# A nanobody against a DUF5615 family PIN-like protein

The binder covers a surface near the C-terminus of the target, a DUF5615 family PIN-like protein from Bacteroidota. There a helix, a loop and a strand present hydrophobic side chains among acidic ones. All structures and outcomes here are computed, and none comes from an assay.

Target sequence: MPILFDQNISYRVLNLISTEFPDATHVRLIGLTDFNDYQIFMHARREDFEAIVTLDEDFSLLQLEHKAPPKIIWLRTGNCSTAILAQILLDNADLIRQFLNDETFDCLEIFK

Starting nanobody: QVQLVESGGGVVQAGGSLRLSCAASGSSVRIKDGAWYRQAPGNVRRLVAAIRGNDKGFNYEDSVRGRFTISRDNAENTVSLQMNSLKPEDTAIYYCNVLMQKDGLRRPIASWGQGTQVTVSS

Here is the predicted structure of the unmutated complex.
Amino acid sequence: MPILFDQNISYRVLNLISTEFPDATHVRLIGLTDFNDYQIFMHARREDFEAIVTLDEDFSLLQLEHKAPPKIIWLRTGNCSTAILAQILLDNADLIRQFLNDETFDCLEIFK
Amino acid sequence: QVQLVESGGGVVQAGGSLRLSCAASGSSVRIKDGAWYRQAPGNVRRLVAAIRGNDKGFNYEDSVRGRFTISRDNAENTVSLQMNSLKPEDTAIYYCNVLMQKDGLRRPIASWGQGTQVTVSS
Repeated sequence: MPILFDQNISYRVLNLISTEFPDATHVRLIGLTDFNDYQIFMHARREDFEAIVTLDEDFSLLQLEHKAPPKIIWLRTGNCSTAILAQILLDNADLIRQFLNDETFDCLEIFK
Repeated sequence: QVQLVESGGGVVQAGGSLRLSCAASGSSVRIKDGAWYRQAPGNVRRLVAAIRGNDKGFNYEDSVRGRFTISRDNAENTVSLQMNSLKPEDTAIYYCNVLMQKDGLRRPIASWGQGTQVTVSS
């Protein structure tokens, strides 16, 4: 069940997290770089992505309007290197999986 | 807004006991899932014990089973680790990792504590 990384996170994160998230992909790798956030959100729903991973609030606001799916994983970490973002995701991999499997949760906020 | 405060670490002789506590503070948040990890010098951080809010709830690393007990106190909004029969190999920095939720909201928060040192002398 894949998660989709938004453009504000470098696609280079994918190789760094592959041990915990081997099926993750990025908007750049699936041809969505010209899509706005609404188009990305609806594509994720249409293609059965579990969640969108992003650094900003915009996808959580889209989700409030259009509802899950997809879920949102919102990294409330501020700007940091791709390596630090990857480590944050790896450090929270168990909680991310619990979040994805719980029907009562729509948006996970992760702090540094 | 939400803070995690770890406490209870320290220095103890082998065979002794310590109780670690991880408290979440902030308006109306509740711990849903909690875990304690530890990191010994030169090693990766590893799971010690976990408690989940929605199932049978308890996972323990084999080396601590029967000696450590994880618990959650909903009234105090804490996850605790009672550590008995401590051994020198239990020496590590202990970290809590929690999933928290405000009542009625579908937007949980994941966070780590700062770490607390446990040192077991022989």

Residues are numbered sequentially along each chain, not by an antibody scheme. Each round makes substitutions in the incumbent, the best design so far, and is judged against it.

1. What happens with Q101D and R106Q in CDR3? Gln101 rests on target Phe105, while Arg106 forms a salt bridge with target Asp106 and hydrogen-bonds to the neighboring loop backbone. Predicted binding is greatly reduced, and no reliable pose emerges. Both changes make the binder more negative beside an acidic loop, a plausible cost, though their effects cannot be separated.

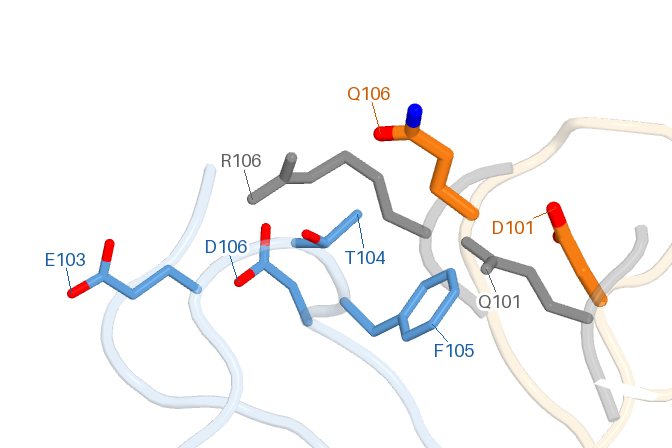
R106Q and Q101D near target Glu103, Thr104, Phe105 and Asp106, with old side chains gray, new ones orange and target residues blue, as in all close-ups. Dashes in these pictures mark polar contacts in a single prediction; the text counts only contacts that most of the models share.

2. How does Q101P fare, at the glutamine that touches target Phe105? The calculation strongly disfavors it and cannot place the binder with confidence. Proline restricts the backbone and removes an amide hydrogen, which may disturb this version of CDR3.

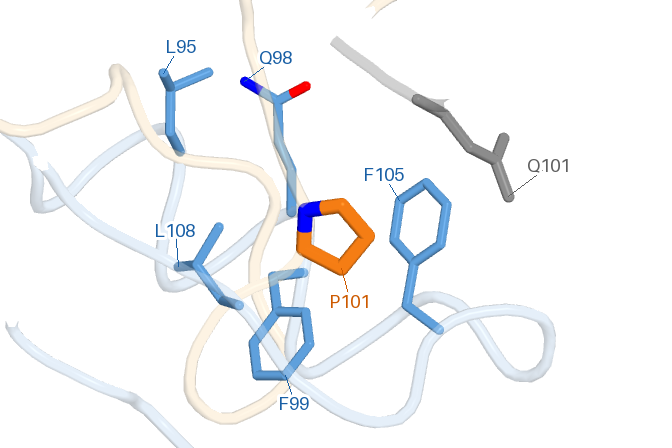
Q101P overlaid on the incumbent's pose, near target Leu95, Phe99 and Phe105.

3. What comes of pairing D33E with N97Y? Asp33 in CDR1 grazes target Leu95 and Gln98, and Asn97 in CDR3 lies against the same leucine. Predicted binding is sharply reduced, with no dependable pose. Both replacements are larger, so crowding against the target helix is possible.

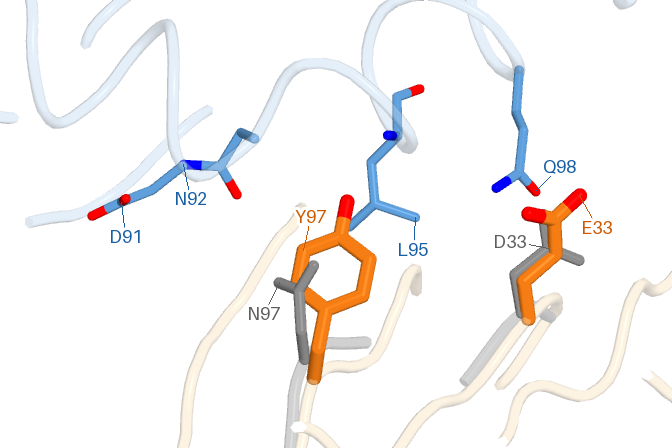
N97Y and D33E overlaid on the incumbent's pose, near target Asn92, Leu95 and Gln98.

4. What about R52K, R106F and R107K together? The three arginines form salt bridges with target Asp94, Asp106 and Glu109, respectively. The set is heavily disfavored by the calculation, leaving the pose uncertain. Lysine keeps the charge but has less reach and hydrogen-bonding capacity, and phenylalanine has no charge, so any of the three could be responsible.

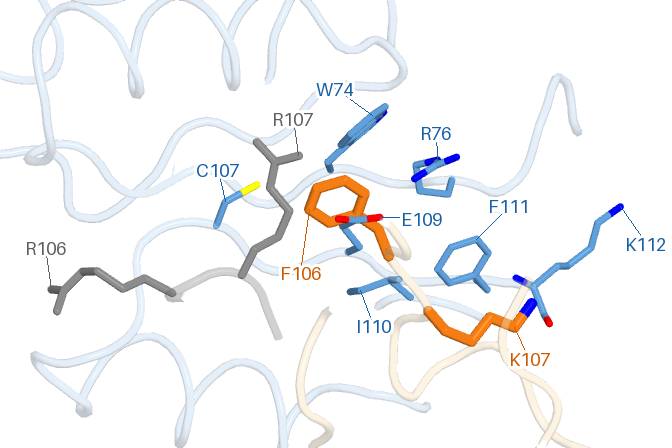
R106F and R107K overlaid on the incumbent's pose, near target Cys107, Glu109 and Phe111.

5. Where does R52Y lead? Arg52, in CDR2, pairs with target Asp94 and leans on Gln98. Predicted binding is improved, and this design becomes the incumbent. Tyr52 hydrogen-bonds to target Asp94 and lies against both it and Gln98. A ring with a polar tip apparently suits this helix face better than a flexible positive side chain.

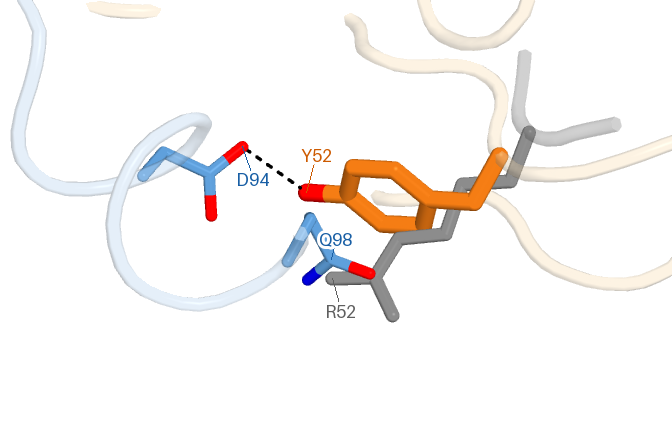
R52Y beside target Asp94 and Gln98.

6. What follows from Y52L, L99Y and R107K? Tyr52 has the contacts just described, and CDR3 Leu99 touches target Leu95 and Phe105. Arg107 pairs with target Glu109 and now also hydrogen-bonds to Ser60. Predicted binding is much reduced, and no trustworthy pose is found. The lost hydroxyl, added bulk at position 99 or shorter positive side chain could each contribute.

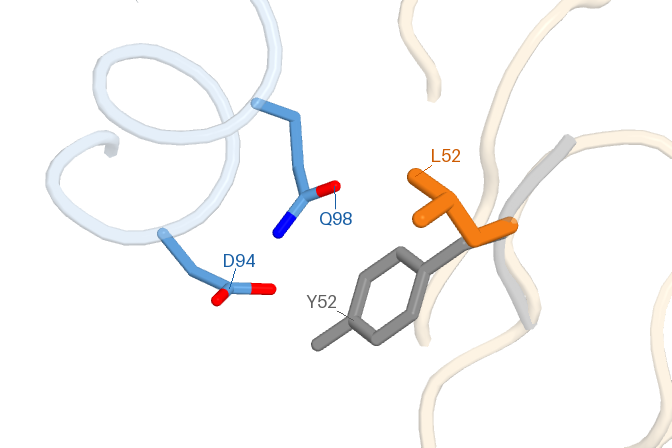
Y52L overlaid on the incumbent's pose, near target Asp94 and Gln98.

7. How does the calculation treat N97V? In the incumbent, Asn97 touches target Leu95 and hydrogen-bonds to Asn92. The substitution is disfavored. Valine keeps the leucine contact but cannot make the side-chain hydrogen bond, which suggests that the amide is useful here.

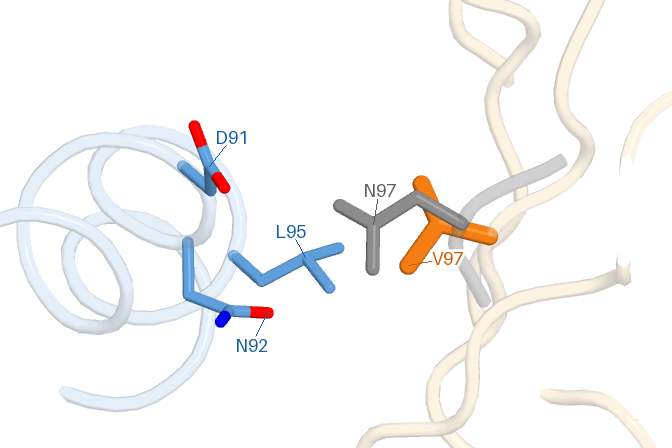
N97V beside target Asp91, Asn92 and Leu95.

8. What do N97Y and L99M do together? Asn97 meets target Asn92 and Leu95, while Leu99 spans target Leu95 and Phe105. Predicted binding is reduced by a wide margin, and the binder has no well-defined placement. Tyr97 also appeared in round 3, making its bulk a suspect, but it is never tested alone.

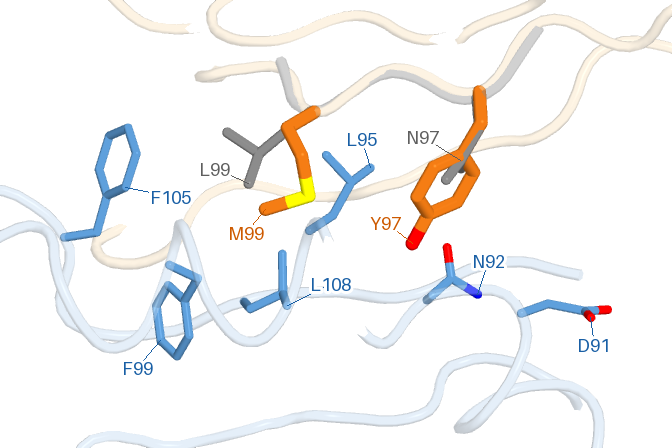
N97Y and L99M overlaid on the incumbent's pose, near target Asn92, Leu95 and Phe105.

9. What is the effect of R107I with P108S? Arg107 engages target Ser60, Cys107 and Glu109. Pro108 nestles among target Phe99, Phe105 and Leu108, and its backbone bonds to Glu109. The calculation strongly disfavors the pair. Ile107 touches target Glu109 without a salt bridge, while Ser108 gains a backbone bond to target Cys107 but, of the hydrophobic cluster, retains only Phe105. Binder Tyr52 and Leu99 also lose some packing. Lost charge pairing and thinner hydrophobic contact probably both matter.

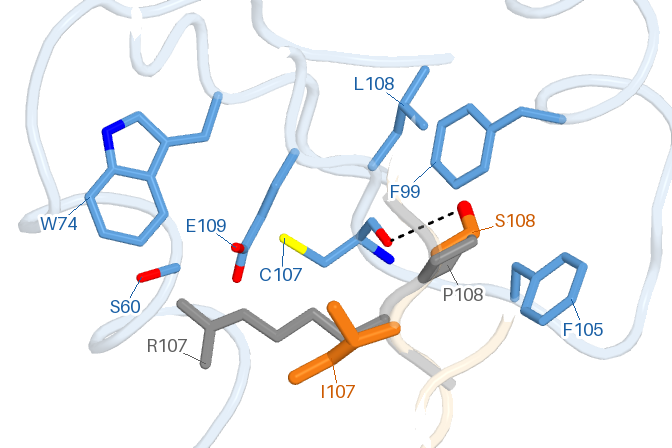
P108S and R107I among target Phe99, Phe105, Leu108 and Glu109.

10. How do K32R and A110L turn out? Lys32 in CDR1 only brushes target Phe105, and Ala110 in CDR3 bonds through its backbone to target Glu109 and Phe111. Predicted binding is improved, and both are carried forward. Arg32 forms a salt bridge with target Asp102 and rests on Phe105. Leu110 keeps the backbone bonds and reaches target Asn92, Leu95, Leu108 and Ile110. Target Leu95 also trades contact with binder Asn97 and Leu99 for Asp33 and Tyr52. The new ion pair, the fuller hydrophobic packing or both may explain the gain.

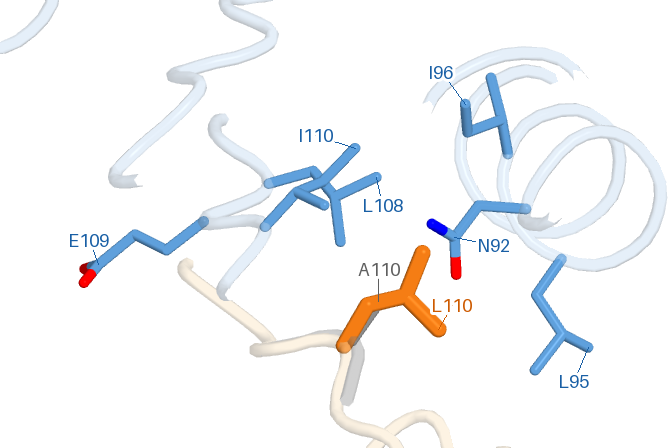
A110L among target Asn92, Leu95, Leu108 and Ile110.

11. What does R107L do alone? Arg107 still lies along target Cys107, pairs with Glu109 and hydrogen-bonds to Ser60. Predicted binding is severely reduced, with no credible pose. Leucine can make neither polar interaction, so this isolated change suggests that hydrophobic contact is not enough here.

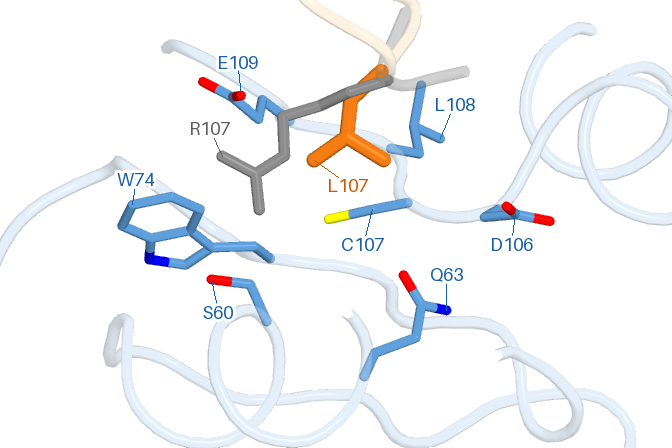
R107L overlaid on the incumbent's pose, near target Ser60, Cys107 and Glu109.

12. And Y52H, N97D and R107Y? Tyr52 hydrogen-bonds to target Asp94, Asn97 to target Asn92, and Arg107 pairs with target Glu109. This combination is strongly disfavored, and the calculation settles on no clear pose. Losing Arg107 may suffice, as in round 11, though Asp97 also brings negative charge toward an acidic surface.

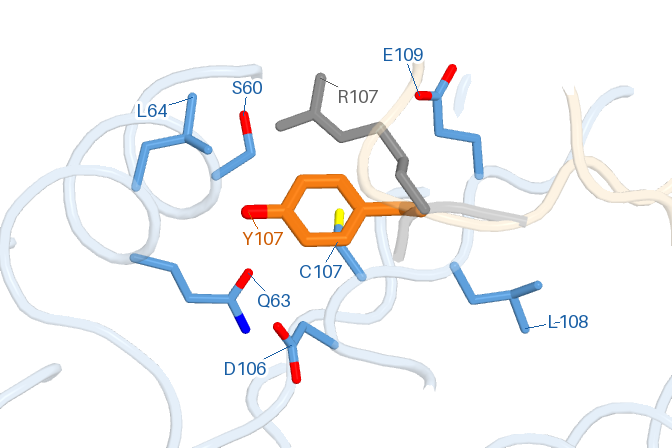
R107Y overlaid on the incumbent's pose, near target Ser60, Cys107 and Glu109.

13. What results from R106I, R107V and P108Y? The arginines pair with target Asp106 and Glu109, and Pro108 sits against target Phe99, Phe105 and Leu108. Predicted binding is far lower, and the pose is unresolved. Neither salt bridge can survive, and tyrosine may be too large for the proline's space.

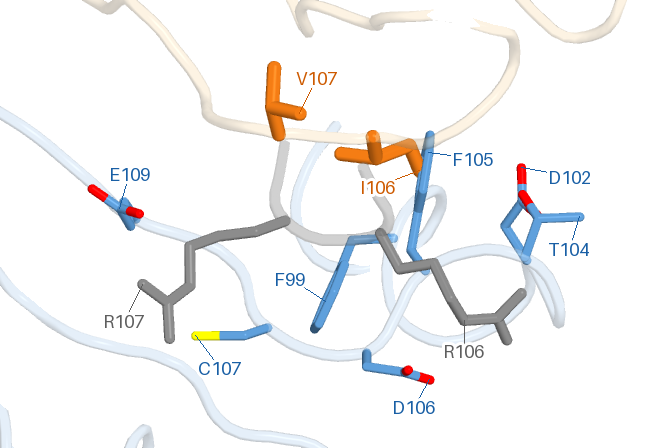
R106I and R107V overlaid on the incumbent's pose, near target Phe105, Asp106 and Glu109.

14. What changes with D103N, G104S and P108L? Asp103 and Gly104 in CDR3 have no lasting target contact, while Pro108 occupies the hydrophobic cluster. The calculation favors the trio, which joins the incumbent. Asn103 skims target Phe105, and Ser104 stays clear. Leu108 contacts target Phe105, no longer Phe99 or Leu108, and its backbone bonds to both Cys107 and Glu109. Binder Leu99, Ser111 and Trp112 gain contacts, while Arg32 and Asp33 lose packing and Tyr52 loses its hydrogen bond. Better strand pairing or less negative charge may help, but no single substitution can be credited.

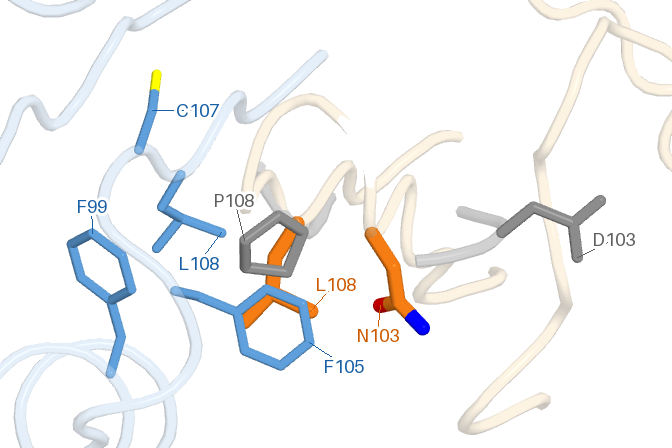
P108L and D103N near target Phe99, Phe105, Cys107 and Leu108.

15. How do Q101P, R107T and L108A compare? Binder Gln101 and Leu108 both touch target Phe105, and Arg107 pairs with target Glu109. Predicted binding is reduced. The pose shifts, with Pro101 and Ala108 still on target Phe105, so proline can be accommodated in this setting. Thr107 touches target Cys107 and Glu109 without a salt bridge, and binder Leu110 loses its backbone bond to target Phe111. Those losses may outweigh the new contacts made by binder Gln1, Arg32 and Asp33.

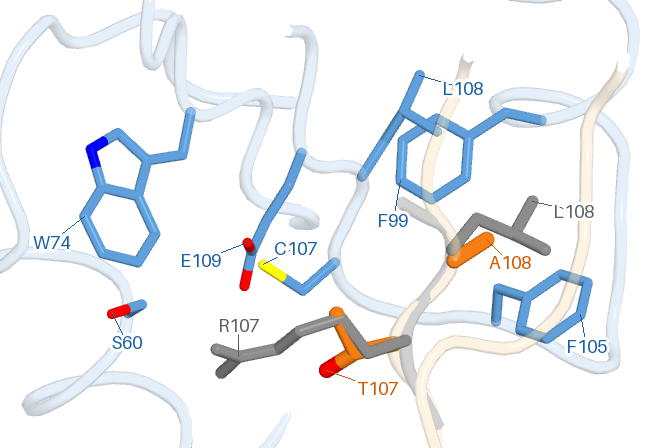
L108A and R107T near target Phe105, Cys107 and Glu109.

16. What does L108M bring? Binder Leu108 lies against target Phe105, with backbone bonds to Cys107 and Glu109. The calculation disfavors it by a large margin. Methionine keeps those contacts and adds target Phe99, so the contacts do not explain the result.

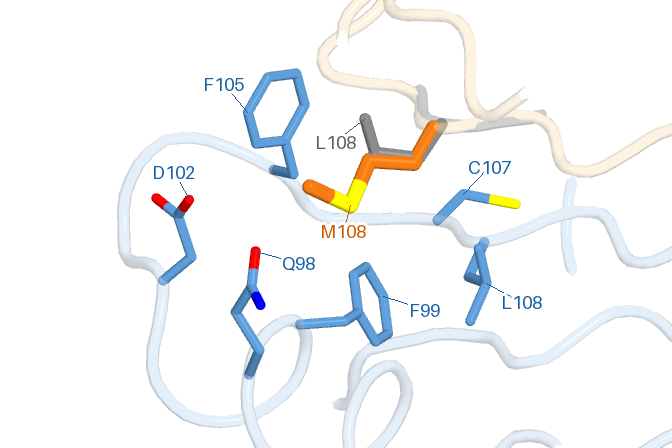
L108M near target Phe99, Phe105 and Cys107.

The best design is that of round 14, carrying K32R, R52Y, D103N, G104S, P108L and A110L. Its predicted binding is greatly improved over the start, and its interface is modelled with confidence.

Final nanobody: QVQLVESGGGVVQAGGSLRLSCAASGSSVRIRDGAWYRQAPGNVRRLVAAIYGNDKGFNYEDSVRGRFTISRDNAENTVSLQMNSLKPEDTAIYYCNVLMQKNSLRRLILSWGQGTQVTVSS

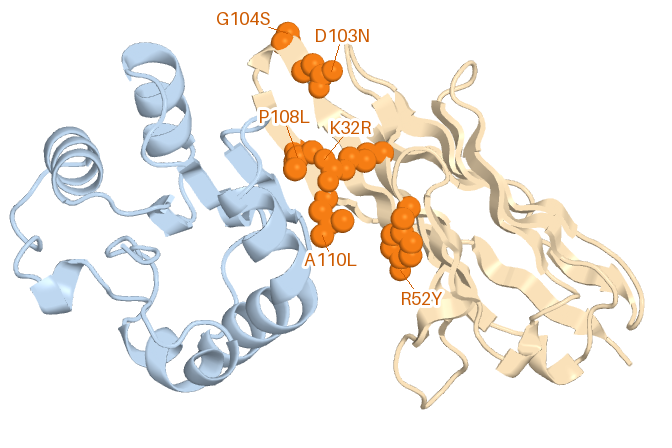
The final complex, with the target pale blue, the binder pale orange and side chains that differ from the start as orange spheres.

What does this target want from a binder? The predictions favor a CDR3 whose backbone, at positions 106, 108 and 110, pairs with the target from Asp106 to Phe111. They favor arginines at binder positions 32, 106 and 107, facing target Asp102, Asp106 and Glu109. The evidence is clearest at 107, the only one of these changed alone.

Between the charges, the favored design places leucines at 99, 108 and 110 against target Leu95, Phe105 and Ile110, and keeps Gln101 on target Phe105. Tyrosine is preferred to arginine at binder position 52 and asparagine to valine at 97, although neither is among the final model's main contacts. The predictions argue against replacing Arg106 or Arg107, and against bulk at 97, proline at 101 or methionine at 108, with the caution that many of these changes came only in combination.